# Fitting a minibinder to a helical face of a PIN family protein

The target, a putative PIN family toxin from Alicyclobacillus: MKVVLDTNVFISGLLMPKSVPGRIVQAWKNSQYTLVMSEALLNEIERVLNYPKIQRRLHWESERVKQYVSLLRFYSELVSIEETLISIPRELLRDEKDYPILATYISGQANWLVSGDEHFQDTRRQYSICTPSEFLKEIGI

The starting design, a 79-residue minibinder: MSIEEMSEIGKDLVEAARKIVEEAKKKGKLSKKELKKVEGRMFNLLLDAVESGAPLSTEEVEAIAREYKELNRELIASQ

Predicted complex (target, then binder):
């Protein structure tokens, strides 16, 4: 099973390990699904992890952020999204930050895109998009 | 980077993964699900070490990850 996580789901999971997003990230660490990534998503995660308030909450330094992102890259299925981004209709999504996420899902042929209800609303019939709680039910956690 | 060039913590992480693979080999033929679980145990060791602040360089972390992939390949080949 191949899965794309919305970057805010991934970051929330890292910050709150016992939460619903946290249990999704733990399932990835246990190799229960393949995490699909792109350089665009990795760069966004790295950028957020370098925010001073995020580093203070995790008790991480910049070197540890580099190490963590390197492991994300190493243990993820990386896909190129350049051509897919061009093919997505310009007004399909309300949030510009959602385009790289959707493009990663399409390019990677992922089985699921995990995101909150407020994202991708108009496209949920076209794509296999579920909430974090729905995804946990899908994988039996 | 070679195993001999690693820190003591790095060497311990490689040895821990080696023991996991050796234990898995003793169980005979494993299902795809069981093989994924063994891979997940190794990955989780390294990721937990990084998250907890183990004194490793990024170069060393990458070298350990490559060694874990090799150990996993050895397990699969033994099937």
């Amino acid at each position: 099973m191949k899965v794309v996580l919305d970057t805010n789901v991934f970051i929330s999971g890292l910050l709150m390990p016992k939460s619903v997003p946290g249990r999704i990230v733990q399932a990835w660490k246990n190799s229960q699904y393949t995490l699909v990534m792109s350089e665009a998503l990795l760069n966004e995660i790295e950028r957020v992890l370098n925010y001073p308030k995020i580093q203070r909450r995790l008790h991480w330094e910049s070197e540890r952020v580099k190490q963590y992102v390197s492991l994300l890259r190493f243990y993820s299925e990386l896909v190129s999204i350049e051509e897919t981004l061009i093919s997505i209709p310009r007004e399909l999504l309300r949030d510009e930050k959602d385009y790289p996420i959707l493009a990663t899902y399409i390019s990677g042929q992922a089985n699921w895109l995990v995101s909150g209800d407020e994202h991708f609303q108009d496209t949920r019939r076209q794509y296999s998009i579920c909430t974090p709680s729905e995804f946990l039910k899908e994988i039996g956690i | 980077m070679s195993i001999e060039e690693m820190s003591e913590i790095g060497k311990d992480l490689v040895e821990a993964a080696r023991k996991i693979v050796e234990e898995a080999k003793k169980k005979g033929k494993l299902s795809k699900k069981e093989l994924k679980k063994v891979e997940g145990r190794m990955f989780n060791l390294l990721l937990d070490a990084v998250e907890s602040g183990a004194p490793l360089s990024t170069e060393e972390v990458e070298a350990i990850a490559r060694e874990y992939k090799e150990l996993n390949r050895e397990l699969i080949a033994s099937q």

The site is mostly helical. One side holds the target's Trp28, Lys29, Trp60 and Tyr68, and the other runs from its Glu63 past Gln67 and Leu71 to Phe74 and Tyr75. The binder covers it with helix 2, helix 3 and the loop between them.

Every structure and outcome here comes from computation, and no affinity has been measured. Each round mutates the current lead, the best design so far.

## Where helices 2 and 3 meet the target

The first round, p.Leu47Ile, gives a better predicted binder than the starting design. Leu47 rests against the target's Lys29, Tyr68 and Leu71. Isoleucine keeps these and also reaches the target's Trp28, while binder Asn44 gains a hydrogen bond to the target's Gln26. The new shape probably suits this largely hydrophobic patch, and Ile47 is carried forward.

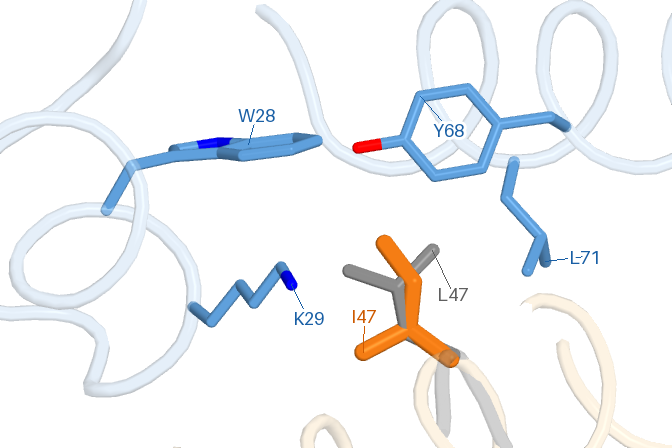
The p.Leu47Ile mutation beside the target's Trp28, Lys29, Tyr68 and Leu71, with the old side chain gray, the new one orange and target residues blue. In every panel, a dashed line is a polar contact in that particular model; only those that persist from model to model count as bonds in the text.

With p.Lys36Gln and p.Ala65Trp together, the modelled interaction is greatly weakened. Position 36 only grazes the target either way, and Trp65 lies on the target's Phe74 as alanine does. Binder Phe43 and Ile47, however, both lose the target's Trp28. The bulky indole may shift the binder, though neither mutation is tested alone.

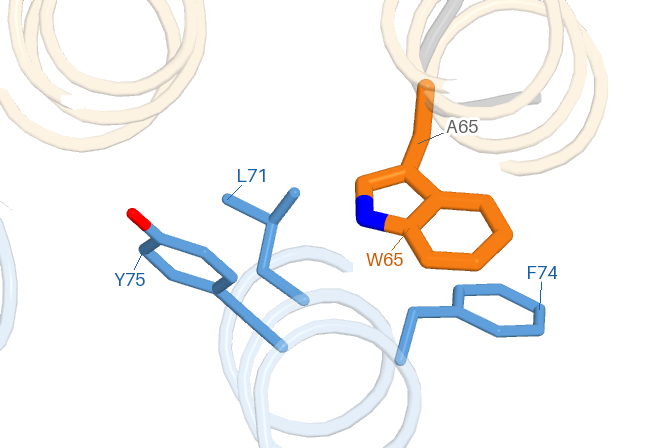
The p.Ala65Trp mutation with the target's Leu71, Phe74 and Tyr75.

If the binder acquires p.Val61Met, the complex is expected to be far less stable. Both side chains touch the target's Gln67 and Leu71, but with methionine, binder Thr58 loses its backbone hydrogen bond to the target's Glu63, and binder Glu62 leaves the target's Ser70. The longer side chain may prop helix 3 away from the surface.

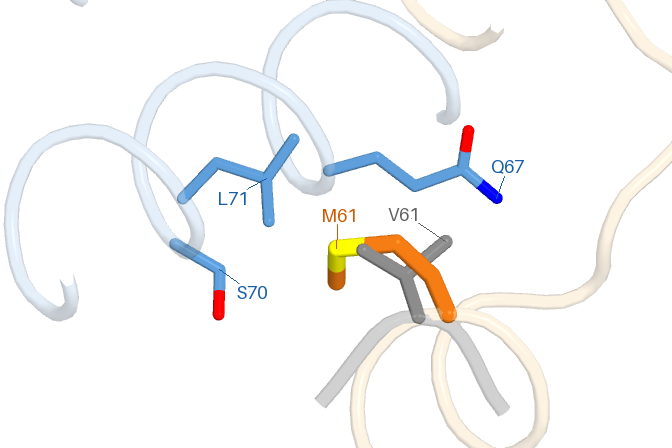
The p.Val61Met mutation with the target's Gln67, Ser70 and Leu71.

The p.Leu46Ala form is predicted to outperform the current lead. Alanine still touches the target's Leu71, and helix 2 resettles. Binder Phe43 trades the target's Trp28 and Lys29 for Phe74, binder Lys36 and Glu39 meet the target's Thr34 and Tyr75 respectively, and the Asn44 hydrogen bond goes. A smaller residue may let the helix sit more comfortably. The lead now carries Ala46 and Ile47.

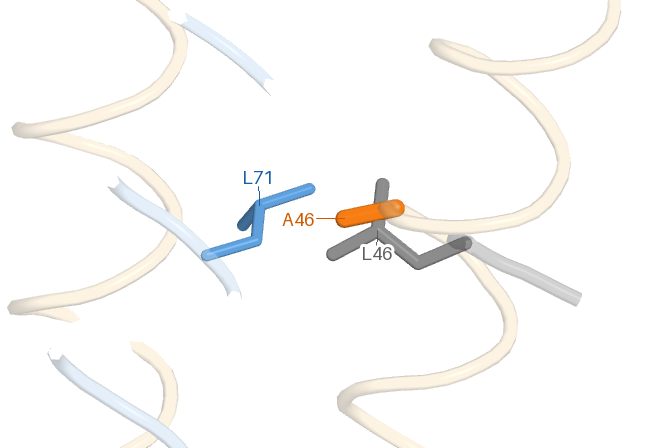
The p.Leu46Ala mutation with the target's Leu71.

## Around the target's Phe74 and Tyr75

Relative to the current lead, p.Arg66Leu makes an equivalent predicted binder. Arginine and leucine both lie against the target's Phe74, which suggests that the contact needs hydrocarbon more than charge. A tie does not replace the lead, so Arg66 stays.

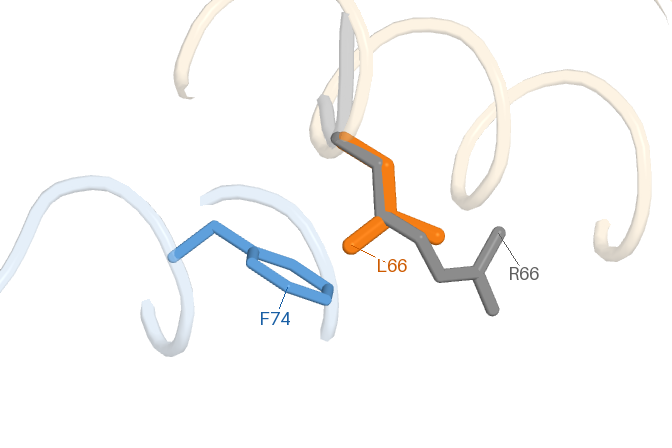
The p.Arg66Leu mutation with the target's Phe74.

In the p.Lys36Arg variant, the computed interaction is preserved. Lysine leans on the target's Thr34 and Tyr75, whereas arginine hydrogen bonds to the backbone of its Ser31. Binder Asp48 also gains a salt bridge to the target's Lys29. The polar gains may simply offset the lost packing, and Lys36 remains.

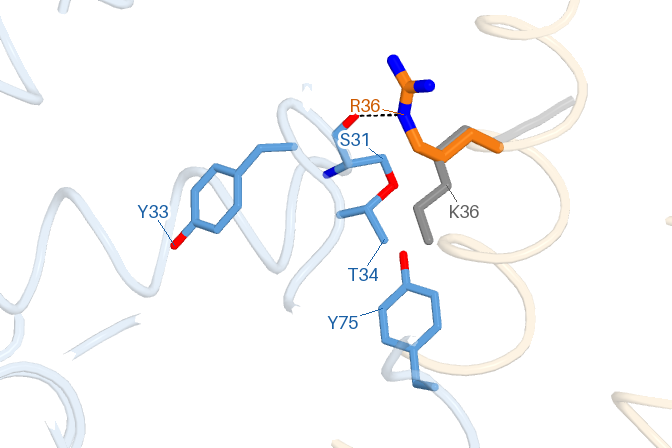
The p.Lys36Arg mutation with the target's Ser31, Tyr33, Thr34 and Tyr75.

Given p.Phe43Ile, the complex is expected to be about as stable as before. Position 43, on helix 2, keeps the target's Tyr75 and swaps its Phe74 for Lys29. Binder Glu39 and Asn44 gain hydrogen bonds to the target's Ser31 and Gln26, while binder Ala46 loses the target's Leu71. The ring seems replaceable, but the lead keeps it.

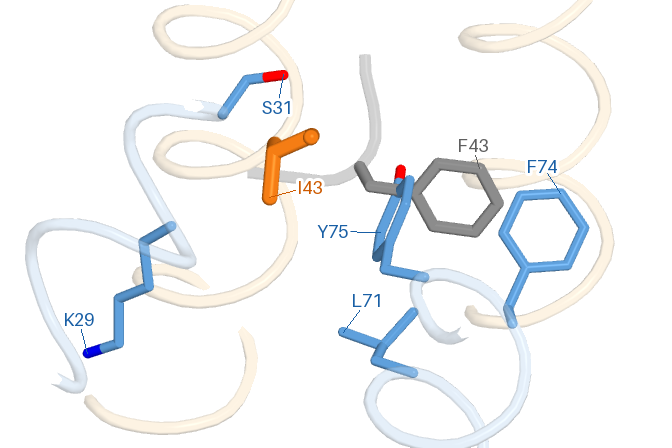
The p.Phe43Ile mutation with the target's Lys29, Ser31, Leu71, Phe74 and Tyr75.

Pairing p.Lys25Ile with p.Glu62Asn gives a form predicted to perform on a par with the lead. Position 25, on helix 1, has no lasting contact with the target either way. Glu62 only brushes the target's Ser70 and Phe74, and asparagine's amide hydrogen bonds to that serine. Such a bond may gain little over bonding to water, and neither mutation is kept.

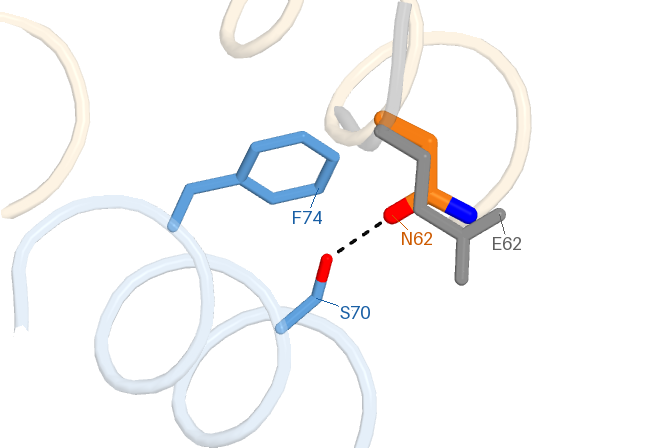
The p.Glu62Asn mutation with the target's Ser70 and Phe74.

Together, p.Ala65Val and p.Arg66Tyr make a poorer predicted binder. Valine keeps alanine's contact with the target's Phe74, but tyrosine does not hold on to that ring as arginine does. The lost contact could be responsible, as could valine's branching, which helices accommodate less readily.

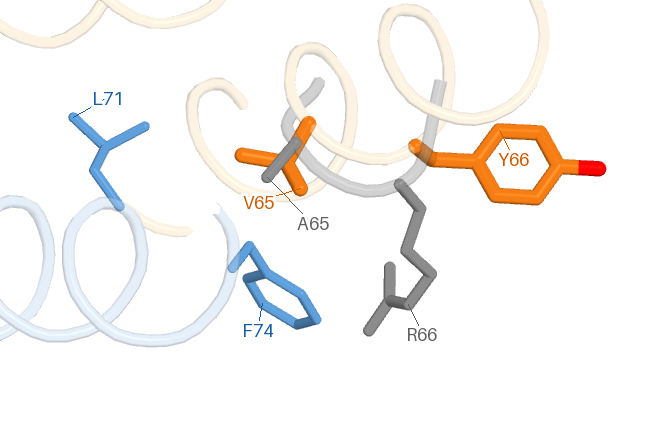
The p.Ala65Val and p.Arg66Tyr mutations with the target's Leu71 and Phe74.

## The connecting loop and its flanking helices

In the p.Leu56Lys variant, the modelled interaction is weakened. Leu56, in the loop, makes a backbone hydrogen bond to the target's Gln67, while lysine hardly meets that residue. New contacts elsewhere, including binder Ile47 with the target's Trp28, do not compensate. Lysine has the same backbone atoms, so the effect is presumably indirect, perhaps a change in loop shape.

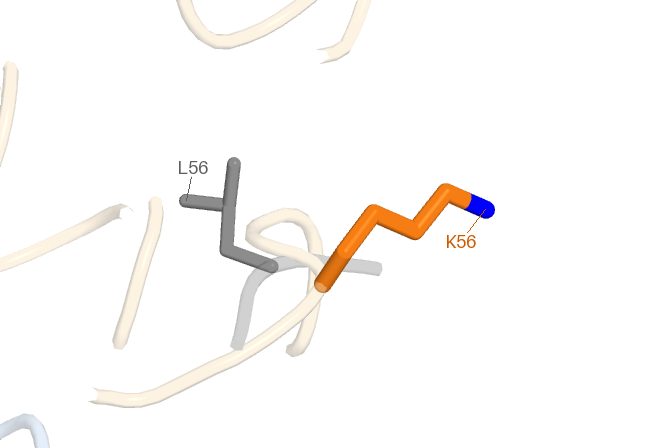
The p.Leu56Lys mutation, with no target residue near enough to be drawn.

With p.Phe43Leu, the complex is expected to be less stable. Leucine keeps the target's Tyr75 and exchanges its Phe74 for Trp28 and Lys29, while binder Lys36 and Glu39 lose their packing on the target's Thr34 and Tyr75. The isoleucine variant has those losses too and still ties, so the contacts do not explain the difference.

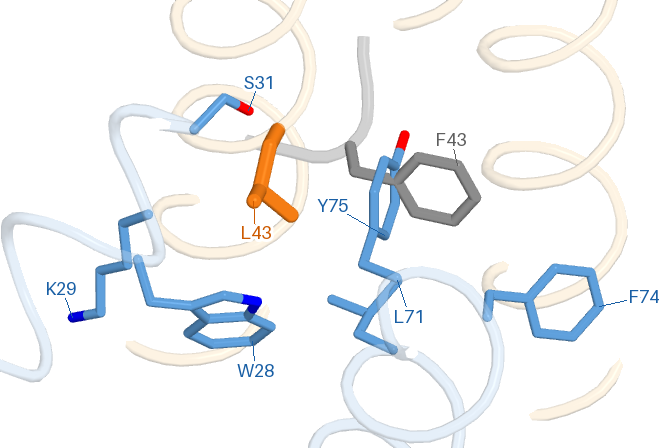
The p.Phe43Leu mutation with the target's Trp28, Lys29, Ser31, Leu71, Phe74 and Tyr75.

The form combining p.Leu56Val and p.Ala65Pro is predicted to perform far worse than the lead. Valine retains the backbone bond to the target's Gln67, and proline adds the target's Leu71 to its Phe74 contact. Yet binder Thr58 and Lys69 lose their hydrogen bonds to the target's Glu63 and Phe74. Proline lacks a backbone NH and may distort helix 3, although valine's share is unknown.

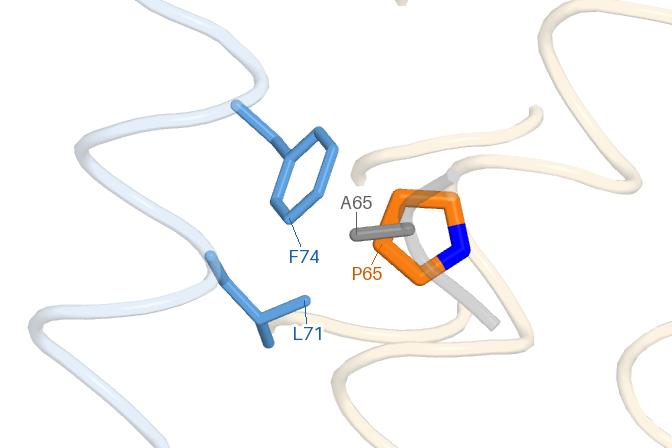
The p.Ala65Pro mutation with the target's Leu71 and Phe74.

## Helix 2 around the target's Lys29

Relative to the lead, p.Glu51Trp yields an equally good predicted binder. Glu51 forms a salt bridge with the target's Lys29 and lies against its Trp60 and Tyr68. Tryptophan gives up the bridge, keeps both aromatic neighbours and extends to the target's Leu14 and Leu58. Binder Asp48 takes over the pairing with Lys29, which may help explain the tie. Glu51 stays.

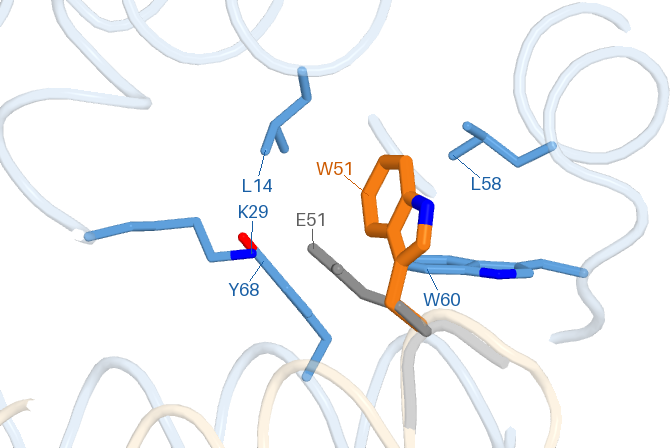
The p.Glu51Trp mutation with the target's Leu14, Lys29, Leu58, Trp60 and Tyr68.

With p.Phe43Arg and p.Ile47Phe, the computed interaction is strengthened. In the current lead, Ile47 touches only the target's Leu71, whereas phenylalanine spreads across its Trp28, Lys29, Tyr68, Leu71, Leu72 and Tyr75. Arg43 leaves the target's Phe74, keeps Tyr75, lies along Lys29 and Ser31, and hydrogen bonds to the Trp28 backbone. Binder Glu39 and Asn44 gain hydrogen bonds to the target's Ser31 and Gln26, though binder Lys69 loses its bond to the target's Phe74.

The ring plausibly fills a hydrophobic hollow while arginine serves its polar rim, but the credit belongs to the pair. Both join Ala46 in the lead.

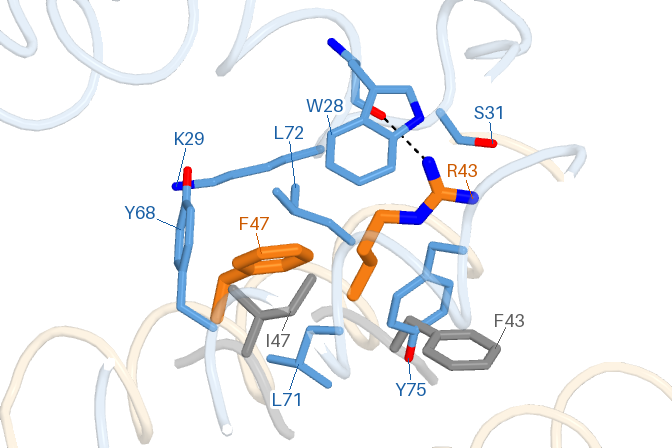
The p.Ile47Phe and p.Phe43Arg mutations with the target's Trp28, Lys29, Ser31, Tyr68, Leu71, Leu72 and Tyr75.

## The start of helix 3

If the binder takes on p.Val61Ala, the complex is expected to be less stable. Valine spans the target's Gln67 and Leu71, but alanine reaches only Gln67, and binder Ala46 loses Leu71 as well. Taken with the methionine result, this suggests a space with a narrow size preference. Val61 stays.

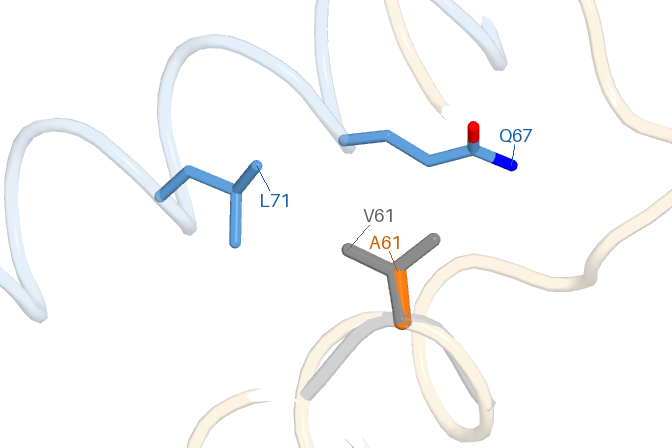
The p.Val61Ala mutation with the target's Gln67 and Leu71.

The p.Ser57Asn form is predicted to match the lead. Either side chain at this loop position only skims the target's Glu63 and Gln67. Binder Thr58 gains a hydrogen bond to that glutamate with no evident benefit, and serine is retained.

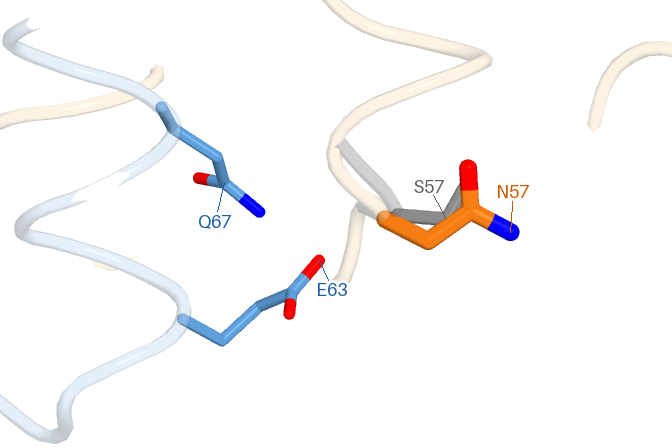
The p.Ser57Asn mutation with the target's Glu63 and Gln67.

Combining p.Lys25Met and p.Ser57Thr makes an equivalent predicted binder. Position 25 again has no persistent contact, threonine skims the target's Glu63 and Gln67 as serine does, and the extra Thr58 hydrogen bond reappears. Both positions seem peripheral, and the lead is unchanged.

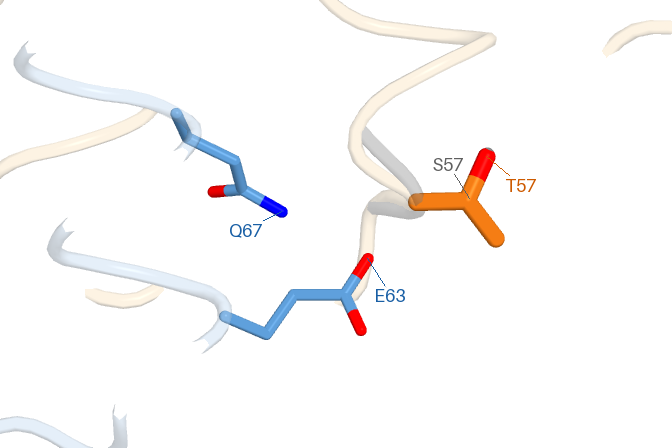
The p.Ser57Thr mutation with the target's Glu63 and Gln67.

## The whole interface

The best design overall carries p.Phe43Arg, p.Leu46Ala and p.Ile47Phe, the last replacing what began as leucine. Its interface is modelled with confidence, and it is predicted to bind far better than the starting design.

Its sequence: MSIEEMSEIGKDLVEAARKIVEEAKKKGKLSKKELKKVEGRMRNLAFDAVESGAPLSTEEVEAIAREYKELNRELIASQ

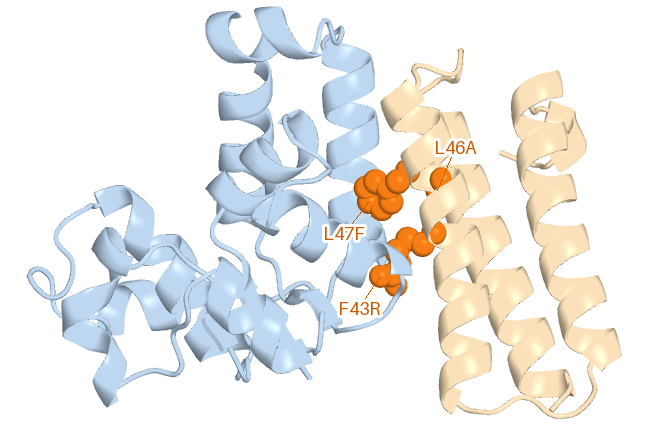
The final complex, with the target pale blue, the binder pale orange and side chains that differ from the start shown as orange spheres.

On helix 2, the predictions favor a hydrophobic side chain at binder position 47, facing the target's Trp28, Tyr68 and Leu71. Phenylalanine there, paired with Arg43 at the polar rim, does best. Position 46 prefers alanine to leucine. Binder Val50 adds packing on the target's Gln67, Tyr68 and Leu71, Glu39 and Asn44 supply hydrogen bonds, and position 51 accepts glutamate or tryptophan beside the target's Trp60.

Across the loop and helix 3, they favor keeping Leu56 and Thr58, whose backbones bond to the target's Gln67 and Glu63. They also favor a compact valine at 61, and alanine at 65 with arginine or leucine at 66 against the target's Phe74. The substitutions tried at 25, 57 and 62, and arginine at 36, make little difference.

The predictions argue against methionine or alanine at 61, lysine at 56 and leucine at 43. Tryptophan, valine and proline at 65 also deserve caution, since every design carrying one fares worse, though always alongside a second mutation.